A binder for this site on the DUF4352 domain-containing protein of Arenimonas fontis has two kinds of chemistry to meet: a patch of aromatic and aliphatic side chains, and the amides and charges beside it. Covering the first displaces water, but any polar group covered along with it needs a new partner.

Target sequence: MARTRGFAVTGASYGYDTHPQTGQRRPYLDIEFRNESQLDIERLWVQVTLRSGGEPWLAQVFNFPVSGGLAAGAEGSARLTPQPGSDWDMKAPPEGQAVRAEVVPFALRTKSAETLLLEGALRPDLADKLPLE

Starting minibinder, 64 residues: NKNRKLVATETFSFKKEDIKSKEHLKLKFLVLYSETQNDYPGYDLEADTYEEGDYYVLRIRIYR

Modelled complex:
Amino acid sequence: MARTRGFAVTGASYGYDTHPQTGQRRPYLDIEFRNESQLDIERLWVQVTLRSGGEPWLAQVFNFPVSGGLAAGAEGSARLTPQPGSDWDMKAPPEGQAVRAEVVPFALRTKSAETLLLEGALRPDLADKLPLE
Amino acid sequence: NKNRKLVATETFSFKKEDIKSKEHLKLKFLVLYSETQNDYPGYDLEADTYEEGDYYVLRIRIYR
Repeated sequence: MARTRGFAVTGASYGYDTHPQTGQRRPYLDIEFRNESQLDIERLWVQVTLRSGGEPWLAQVFNFPVSGGLAAGAEGSARLTPQPGSDWDMKAPPEGQAVRAEVVPFALRTKSAETLLLEGALRPDLADKLPLE
Repeated sequence: NKNRKLVATETFSFKKEDIKSKEHLKLKFLVLYSETQNDYPGYDLEADTYEEGDYYVLRIRIYR
């Protein structure tokens, strides 16, 4: 499998949103990406590591549809938010520290319903961050 | 939690001959675990892995 099955995360931005009706502040992670493969993509899997003060704070896998699909060569974005009851939903970041995200794509699903692992994701350091074991 | 109830068990297997490396296997399992989380939102999942004959197996027990 060639690197041209690639998919690039081109930006990541951590922030908080205020619910317009309740006033609650909730974290979000906006990611930007580009489909560098020759495939039309419907769903993406990413490993997210949140760092606070330079230290790993939380790590979590997200998988999500790309709204309307993502054609070969196209750019897109997604907003990730805490799943109810997850560590991200329940924990505060370490005191007074900015949160930064490392986002590593590792799998995609095509319009033909094929699920493919991205070749760059077969790295020991990514695999060591898996929640299974 | 002793009071939770097992509501489902999902089992996924791969032939060992189809697996390139330990890292390859872990990523395949992670895709399936993540999909299972989406299928059972709010449930408590426990995953384990084992080998059976010529297969690697992921077993996910789902509790409420």

Every structure and binding outcome here comes from computation, and none has been measured.

The binder starts with its first helix against the site. Its L27, L30 and V31 gather around target F106, its S34 and N38 hydrogen bond to target N63, and its E35 pairs with target R109. Each variant is made from, and compared with, the best design so far, called the parent. Mutations are always in the binder.

The first variant combines L30F, V31L and E35D in the helix. In the parent, L30 lies against target V61, F106 and L130, V31 against target W45 and F106, and E35 against target W45 and R109. With these mutations, the binder likely ranks far below the parent. It cannot be placed reliably on the target. Larger side chains may crowd the patch, and aspartate may fall short of the salt bridge, but these effects are not separated.

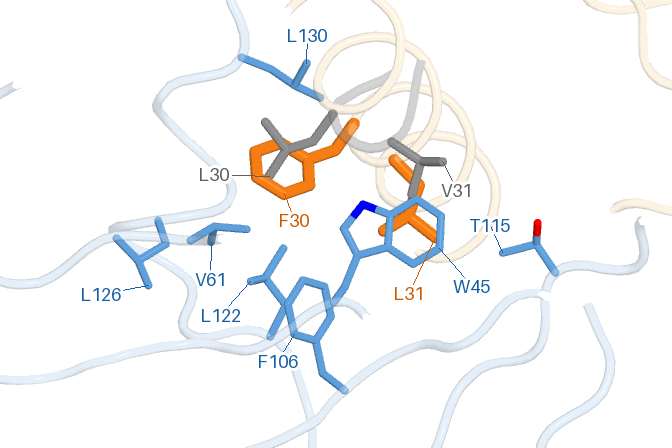
L30F and V31L, with old side chains in gray and new in orange, near target W45, V61, F106 and L130 in blue. These views use one predicted model apiece and draw its polar contacts as dashes; a bond that most other predictions lack is treated as absent in the text.

E23D, K28E and N38E change two helix residues that graze target L122 and L117, respectively, and the amide that bonds to target N63. The binder is expected to bind less tightly, and its position is uncertain. Glutamate cannot donate a hydrogen bond as N38 can, which is one possible cause.

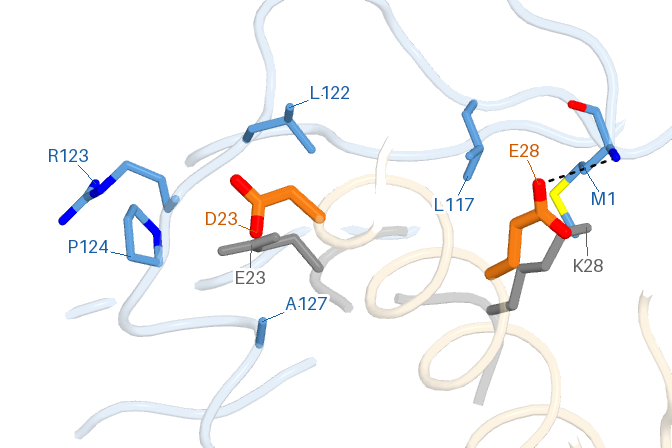
E23D and K28E near target M1, L117, L122 and R123.

L30S puts a small hydroxyl in place of the leucine that meets target V61, F106 and L130. It yields a binder predicted to grip the target far less firmly. No dependable pose emerges, but this single mutation suggests that the helix needs nonpolar bulk here.

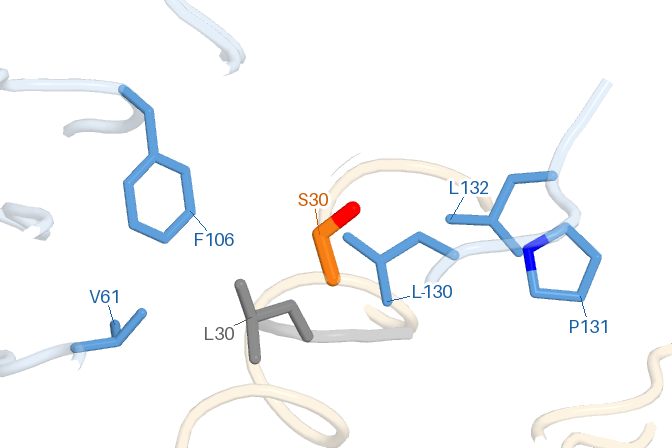
L30S beside target V61, F106 and L130.

K26S, Y33F and E35N also lie in the helix. K26 only brushes target D128, Y33 has no lasting partner, and E35 rests on target W45 while pairing with R109. This variant likely ranks below the parent. Its placement is unresolved, though a neutral asparagine cannot keep the salt bridge, which may account for the loss.

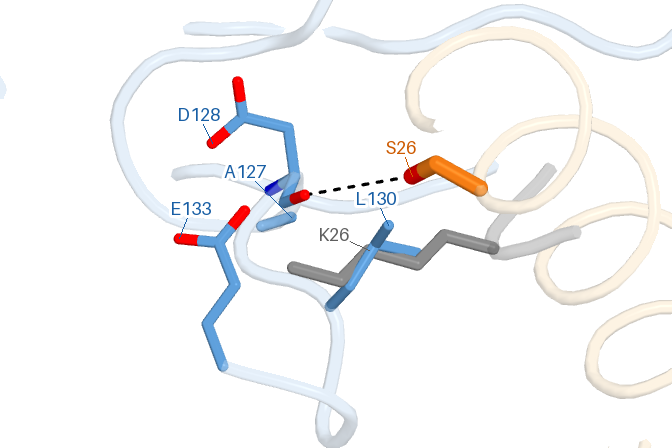
K26S near target A127, D128 and L130.

L27M and K28S in the helix come with T49I in the second strand. L27 sits on target F106, L117 and L122, K28 skims target L117, and T49 makes no regular contact. The binder is expected to bind more tightly, and it becomes the parent. M27 keeps the leucine's partners and adds target R3, S28 meets target M1, and I49 reaches target L132. Binder F14 and H24 also engage target M1, while binder L30 trades target V61 for L122. The gain may come from holding both ends of the target chain, though no single mutation can be credited.

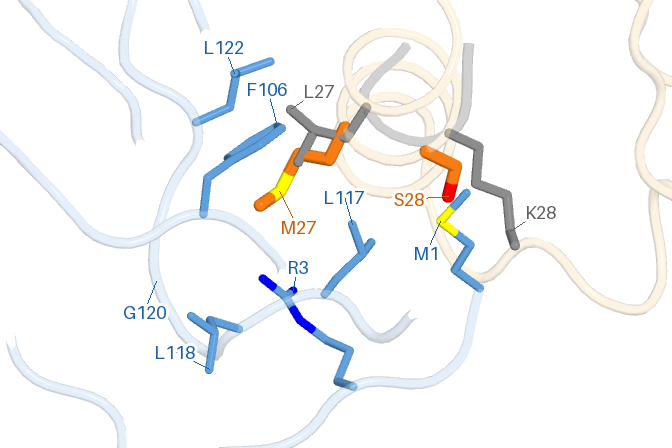
L27M and K28S among target M1, R3, F106, L117 and L122.

L32V, S34E and P41R span the helix and the following loop. L32 touches target M1, S34 hydrogen bonds to target N63 and the V61 backbone, and P41 grazes target P84. The resulting grip is predicted to be far weaker. E34 keeps its backbone bond to target N63 but loses both bonds made by the hydroxyl, a plausible cause. V32 draws back from target M1, and R41 adds no real contact.

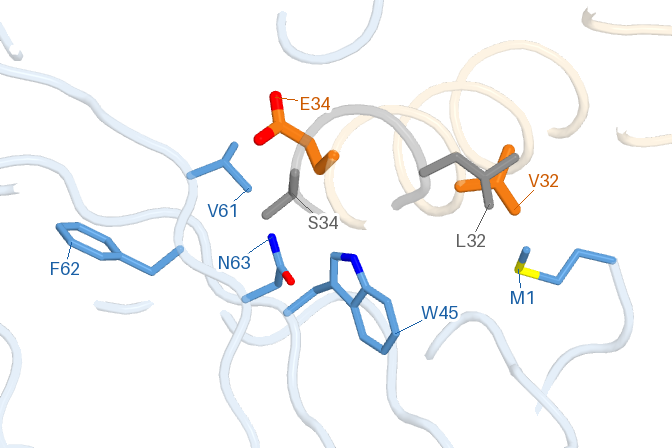
S34E and L32V with target M1, W45, V61 and N63.

E23W, K26L and L30V alter three helix residues that touch target L122. E23 and K26 also bond to the target backbone at L122 and A127, respectively, and L30 covers target F106 and L130. The variant likely ranks far below the parent, and it has no trustworthy pose. Lost backbone bonds and the shorter reach of valine could both contribute.

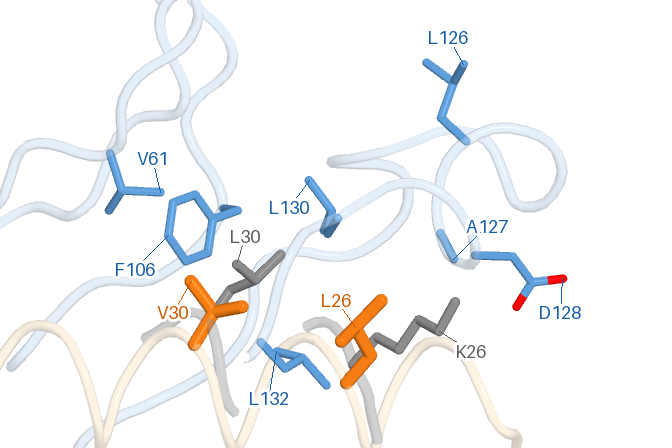
L30V and K26L near target V61, F106, A127 and L130.

S21D lies in the loop before the helix, and T36V and Q37E toward the helix's far end. S21 and T36 have no consistent target partner, and Q37 only skirts target Q60, V61 and Q83. Tighter binding is expected, and all three mutations are carried forward. D21 and V36 still make no steady contact, and E37 just reaches target K129. Elsewhere, binder M27 gains target A121 and loses R3, among other shifts. The contacts offer no clear explanation, although aspartate may stabilize the start of the helix and glutamate may attract the lysine.

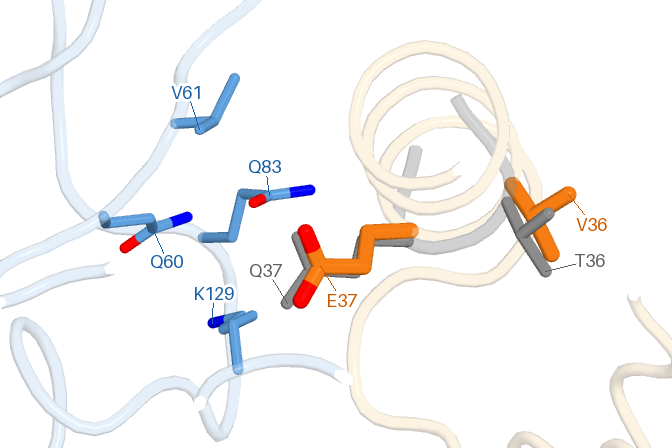
Q37E and T36V near target Q60, V61, Q83 and K129.

L25V shortens a helix residue in glancing contact with target L132. It yields a binder modelled to hold the target less firmly. V25 makes the same faint contact, while binder K26 loses its packing against target A127 and other contacts form nearby. Valine's lower preference for helices may be the cost.

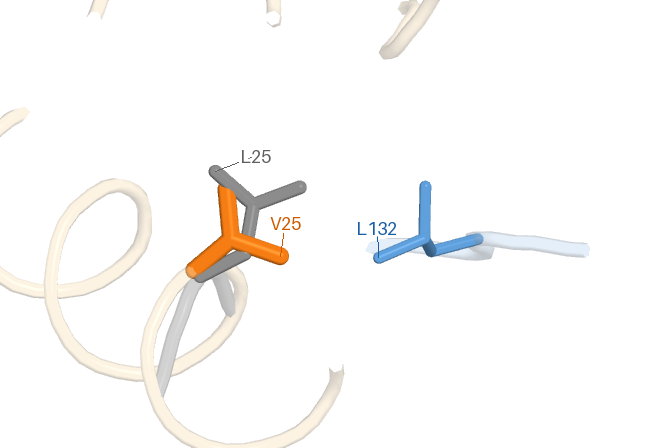
L25V beside target L132.

M27L, S28L and I49A revisit positions changed earlier. M27 lies among target F106, L117, A121 and L122, S28 now only brushes target M1 and L117, and I49 covers target L130 and L132. The binder likely ranks far below the parent. L27 misses target A121, L28 meets target M1, and A49 touches target P131 and L132 but no longer L130. Binder K26 also loses its bond to target A127. Reduced reach at positions 27 and 49 is a reasonable inference, though neither is tested alone.

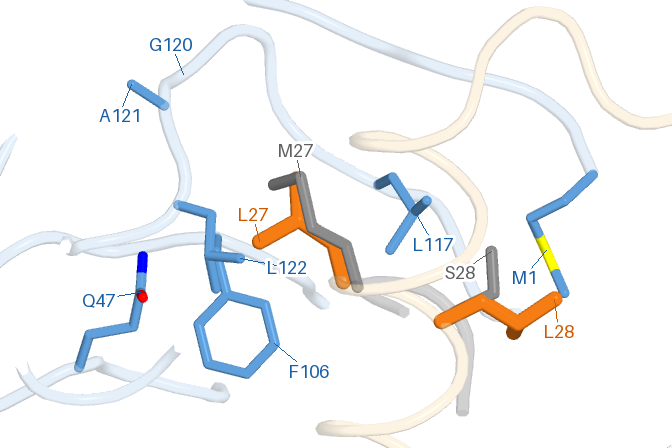
M27L and S28L among target M1, F106, L117, A121 and L122.

L32P puts proline in the helix where leucine leans on target M1. The binder is expected to bind more tightly, and this variant becomes the parent. P32 has no stable target contact, but binder K22 and L25 now meet target L132. Binder L30 exchanges target V61 for L122. Proline usually disrupts a helix, so the result is unusual. A local bend might seat this one better, but the contacts do not establish that.

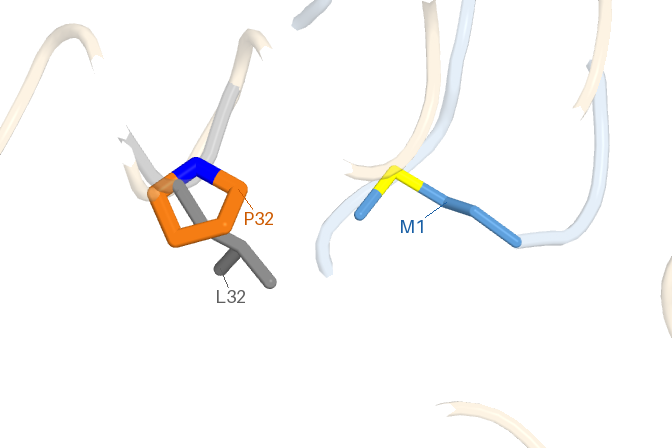
L32P beside target M1.

E23V, H24I and S34Y replace helix residues that hydrogen bond to the target backbone at L122, M1 and V61, respectively. S34 also bonds to target N63. The predicted grip is far less firm. V23 lies along target L122, R123 and P124, I24 hardly reaches the target, and Y34 keeps only its packing on target V61 and its backbone bond to N63. Nonpolar contact apparently fails to repay the lost hydrogen bonds.

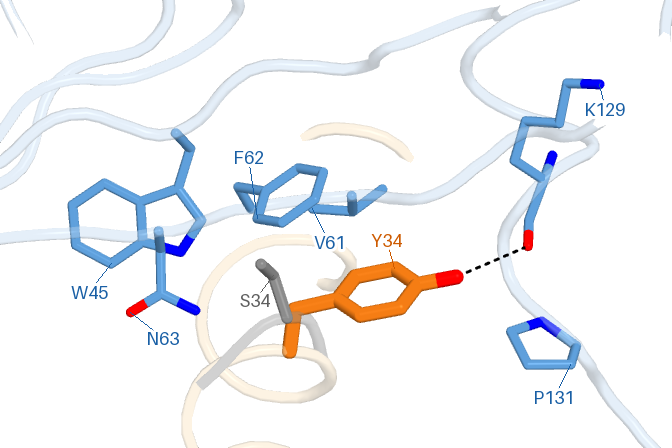
S34Y near target W45, V61, F62 and N63.

M27P introduces proline at the helix position that contacts target F106, L117, A121 and L122. The variant likely ranks far below the parent, with no credible placement on the target. Proline probably costs twice here, removing a long side chain from the central patch and straining the helix beneath it.

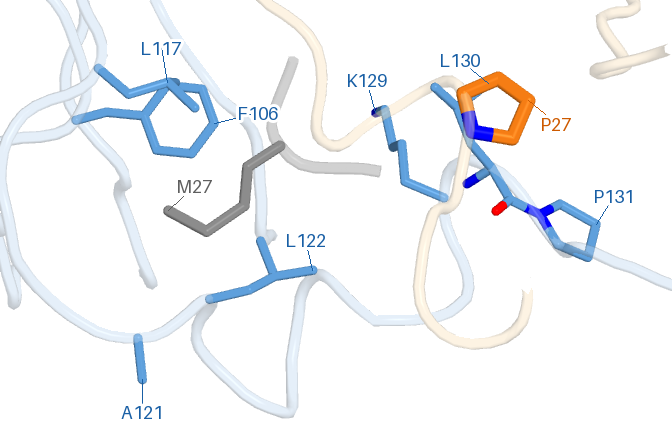
M27P, laid onto the parent's pose, with target F106, L117, A121 and L122.

D18Y in the loop accompanies E23L and S34N in the helix. D18 grazes target M1, E23 bonds to the backbone of target L122, and S34 bonds to target V61 and N63. The binder is expected to bind far less tightly. Y18 finds no partner, and L23 touches target L122, R123 and P124 without the hydrogen bond. N34 still bonds to target V61 and N63 and adds W45, but its own backbone bond to N63 is gone. Either lost bond could matter.

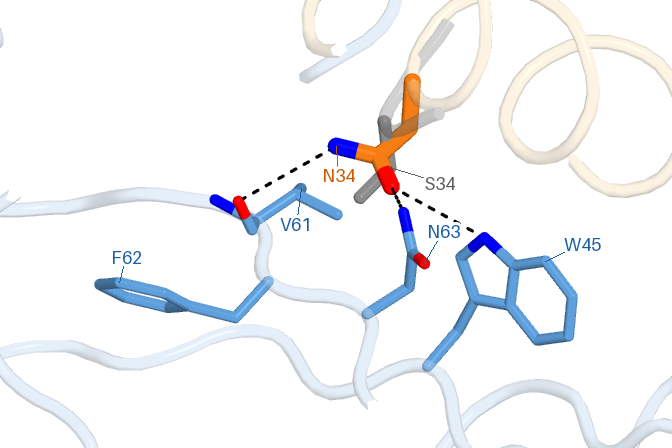
S34N with target W45, V61, F62 and N63.

K26D, S28I and E35A run along the helix. K26 lies on target L122 and L132 and bonds to the A127 backbone, S28 bonds to the backbone of target M1, and E35 engages target W45 and R109. Together they yield a far weaker computed grip. The binder adopts a different pose, with D26 disengaged, I28 in only marginal contact, and A35 on target W45 without the salt bridge. The original polar contacts may help fix the helix in place.

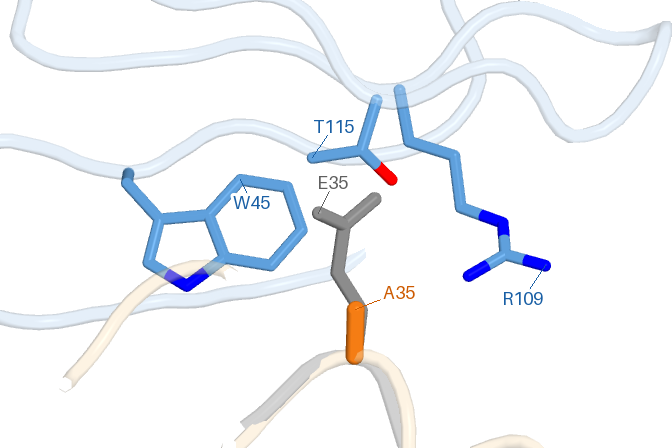
E35A, with the parent laid onto the new pose, near target W45, R109 and T115.

L30M, Y33E and N38L change two helix residues that rest on target K129 and L130, and one that bonds to target N63 and Q83. L30 also touches target F106 and L122. The binder likely ranks far below the parent, and its pose is undetermined. A more flexible side chain at 30, a lost ring at 33 and a lost amide at 38 are all possible causes.

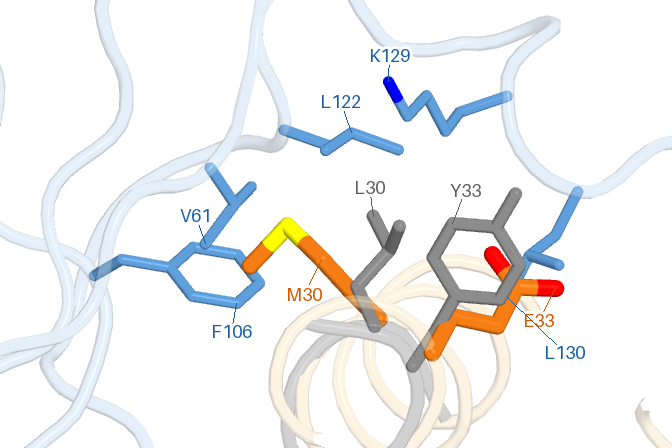
L30M and Y33E, laid onto the parent's pose, near target F106, L122, K129 and L130.

F29M replaces an aromatic helix residue that only skims target L130. The binder is expected to bind less tightly. M29 is just as peripheral, but binder F14 loses target M1 and binder M27 loses target A121. The ring may support the binder's own shape and so position other residues.

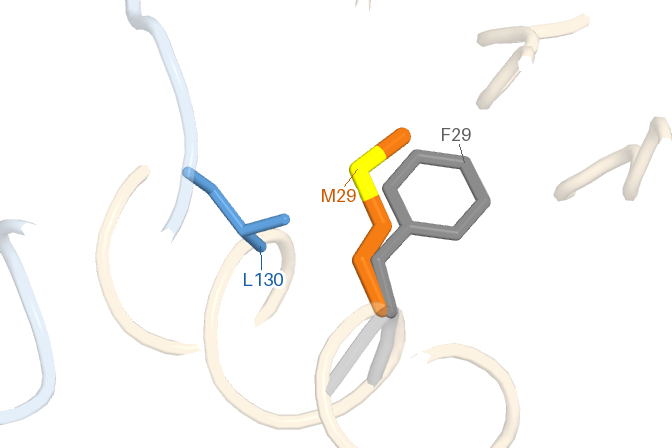
F29M beside target L130.

The best design carries S21D, L27M, K28S, L32P, T36V, Q37E and T49I. It is predicted to bind far better than the starting design, and its interface is modelled with confidence.

Final sequence: NKNRKLVATETFSFKKEDIKDKEHLKMSFLVPYSEVENDYPGYDLEADIYEEGDYYVLRIRIYR

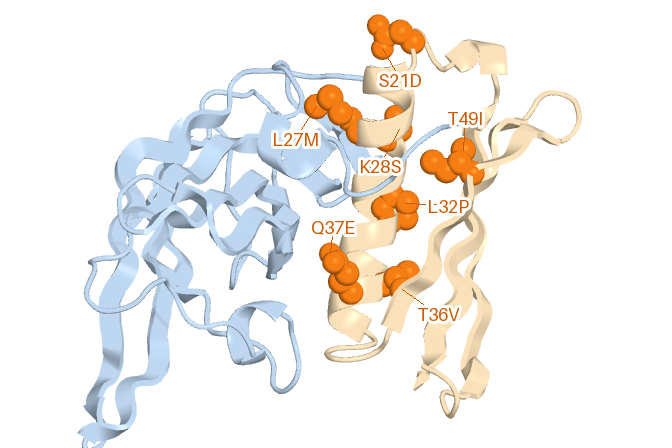
The final complex, with the target in pale blue, the binder in pale orange, and side chains that differ from the start as orange spheres.

The predictions favor a helix with a nonpolar center and polar contacts on either side. Binder M27, L30 and V31 cover the patch formed by target W45, F106, L117, L122 and L130, and binder I49 extends that cover to target L132. The clearest evidence comes from the large predicted losses with L30S and M27P. Every other replacement of L30 also fares poorly, though always alongside other mutations.

On one side, the favored designs keep a small hydroxyl at binder position 34 and an amide at 38 for target N63, with glutamate at 35 for target R109. In the final model, binder Y33 lies against target K129 and binder E37 forms a salt bridge with it. On the other side, binder E23, H24, K26 and S28 hydrogen bond to the target backbone. Support for these residues comes from combined mutations, so their individual weights remain uncertain.

The predictions argue against trading these hydrogen bonds for hydrophobic bulk, enlarging S34, or removing the charge or reach of E35. They also favor keeping binder L25 and F29 despite their peripheral placement, and they favor proline at position 32 while disfavoring it at 27, in the middle of the contact face.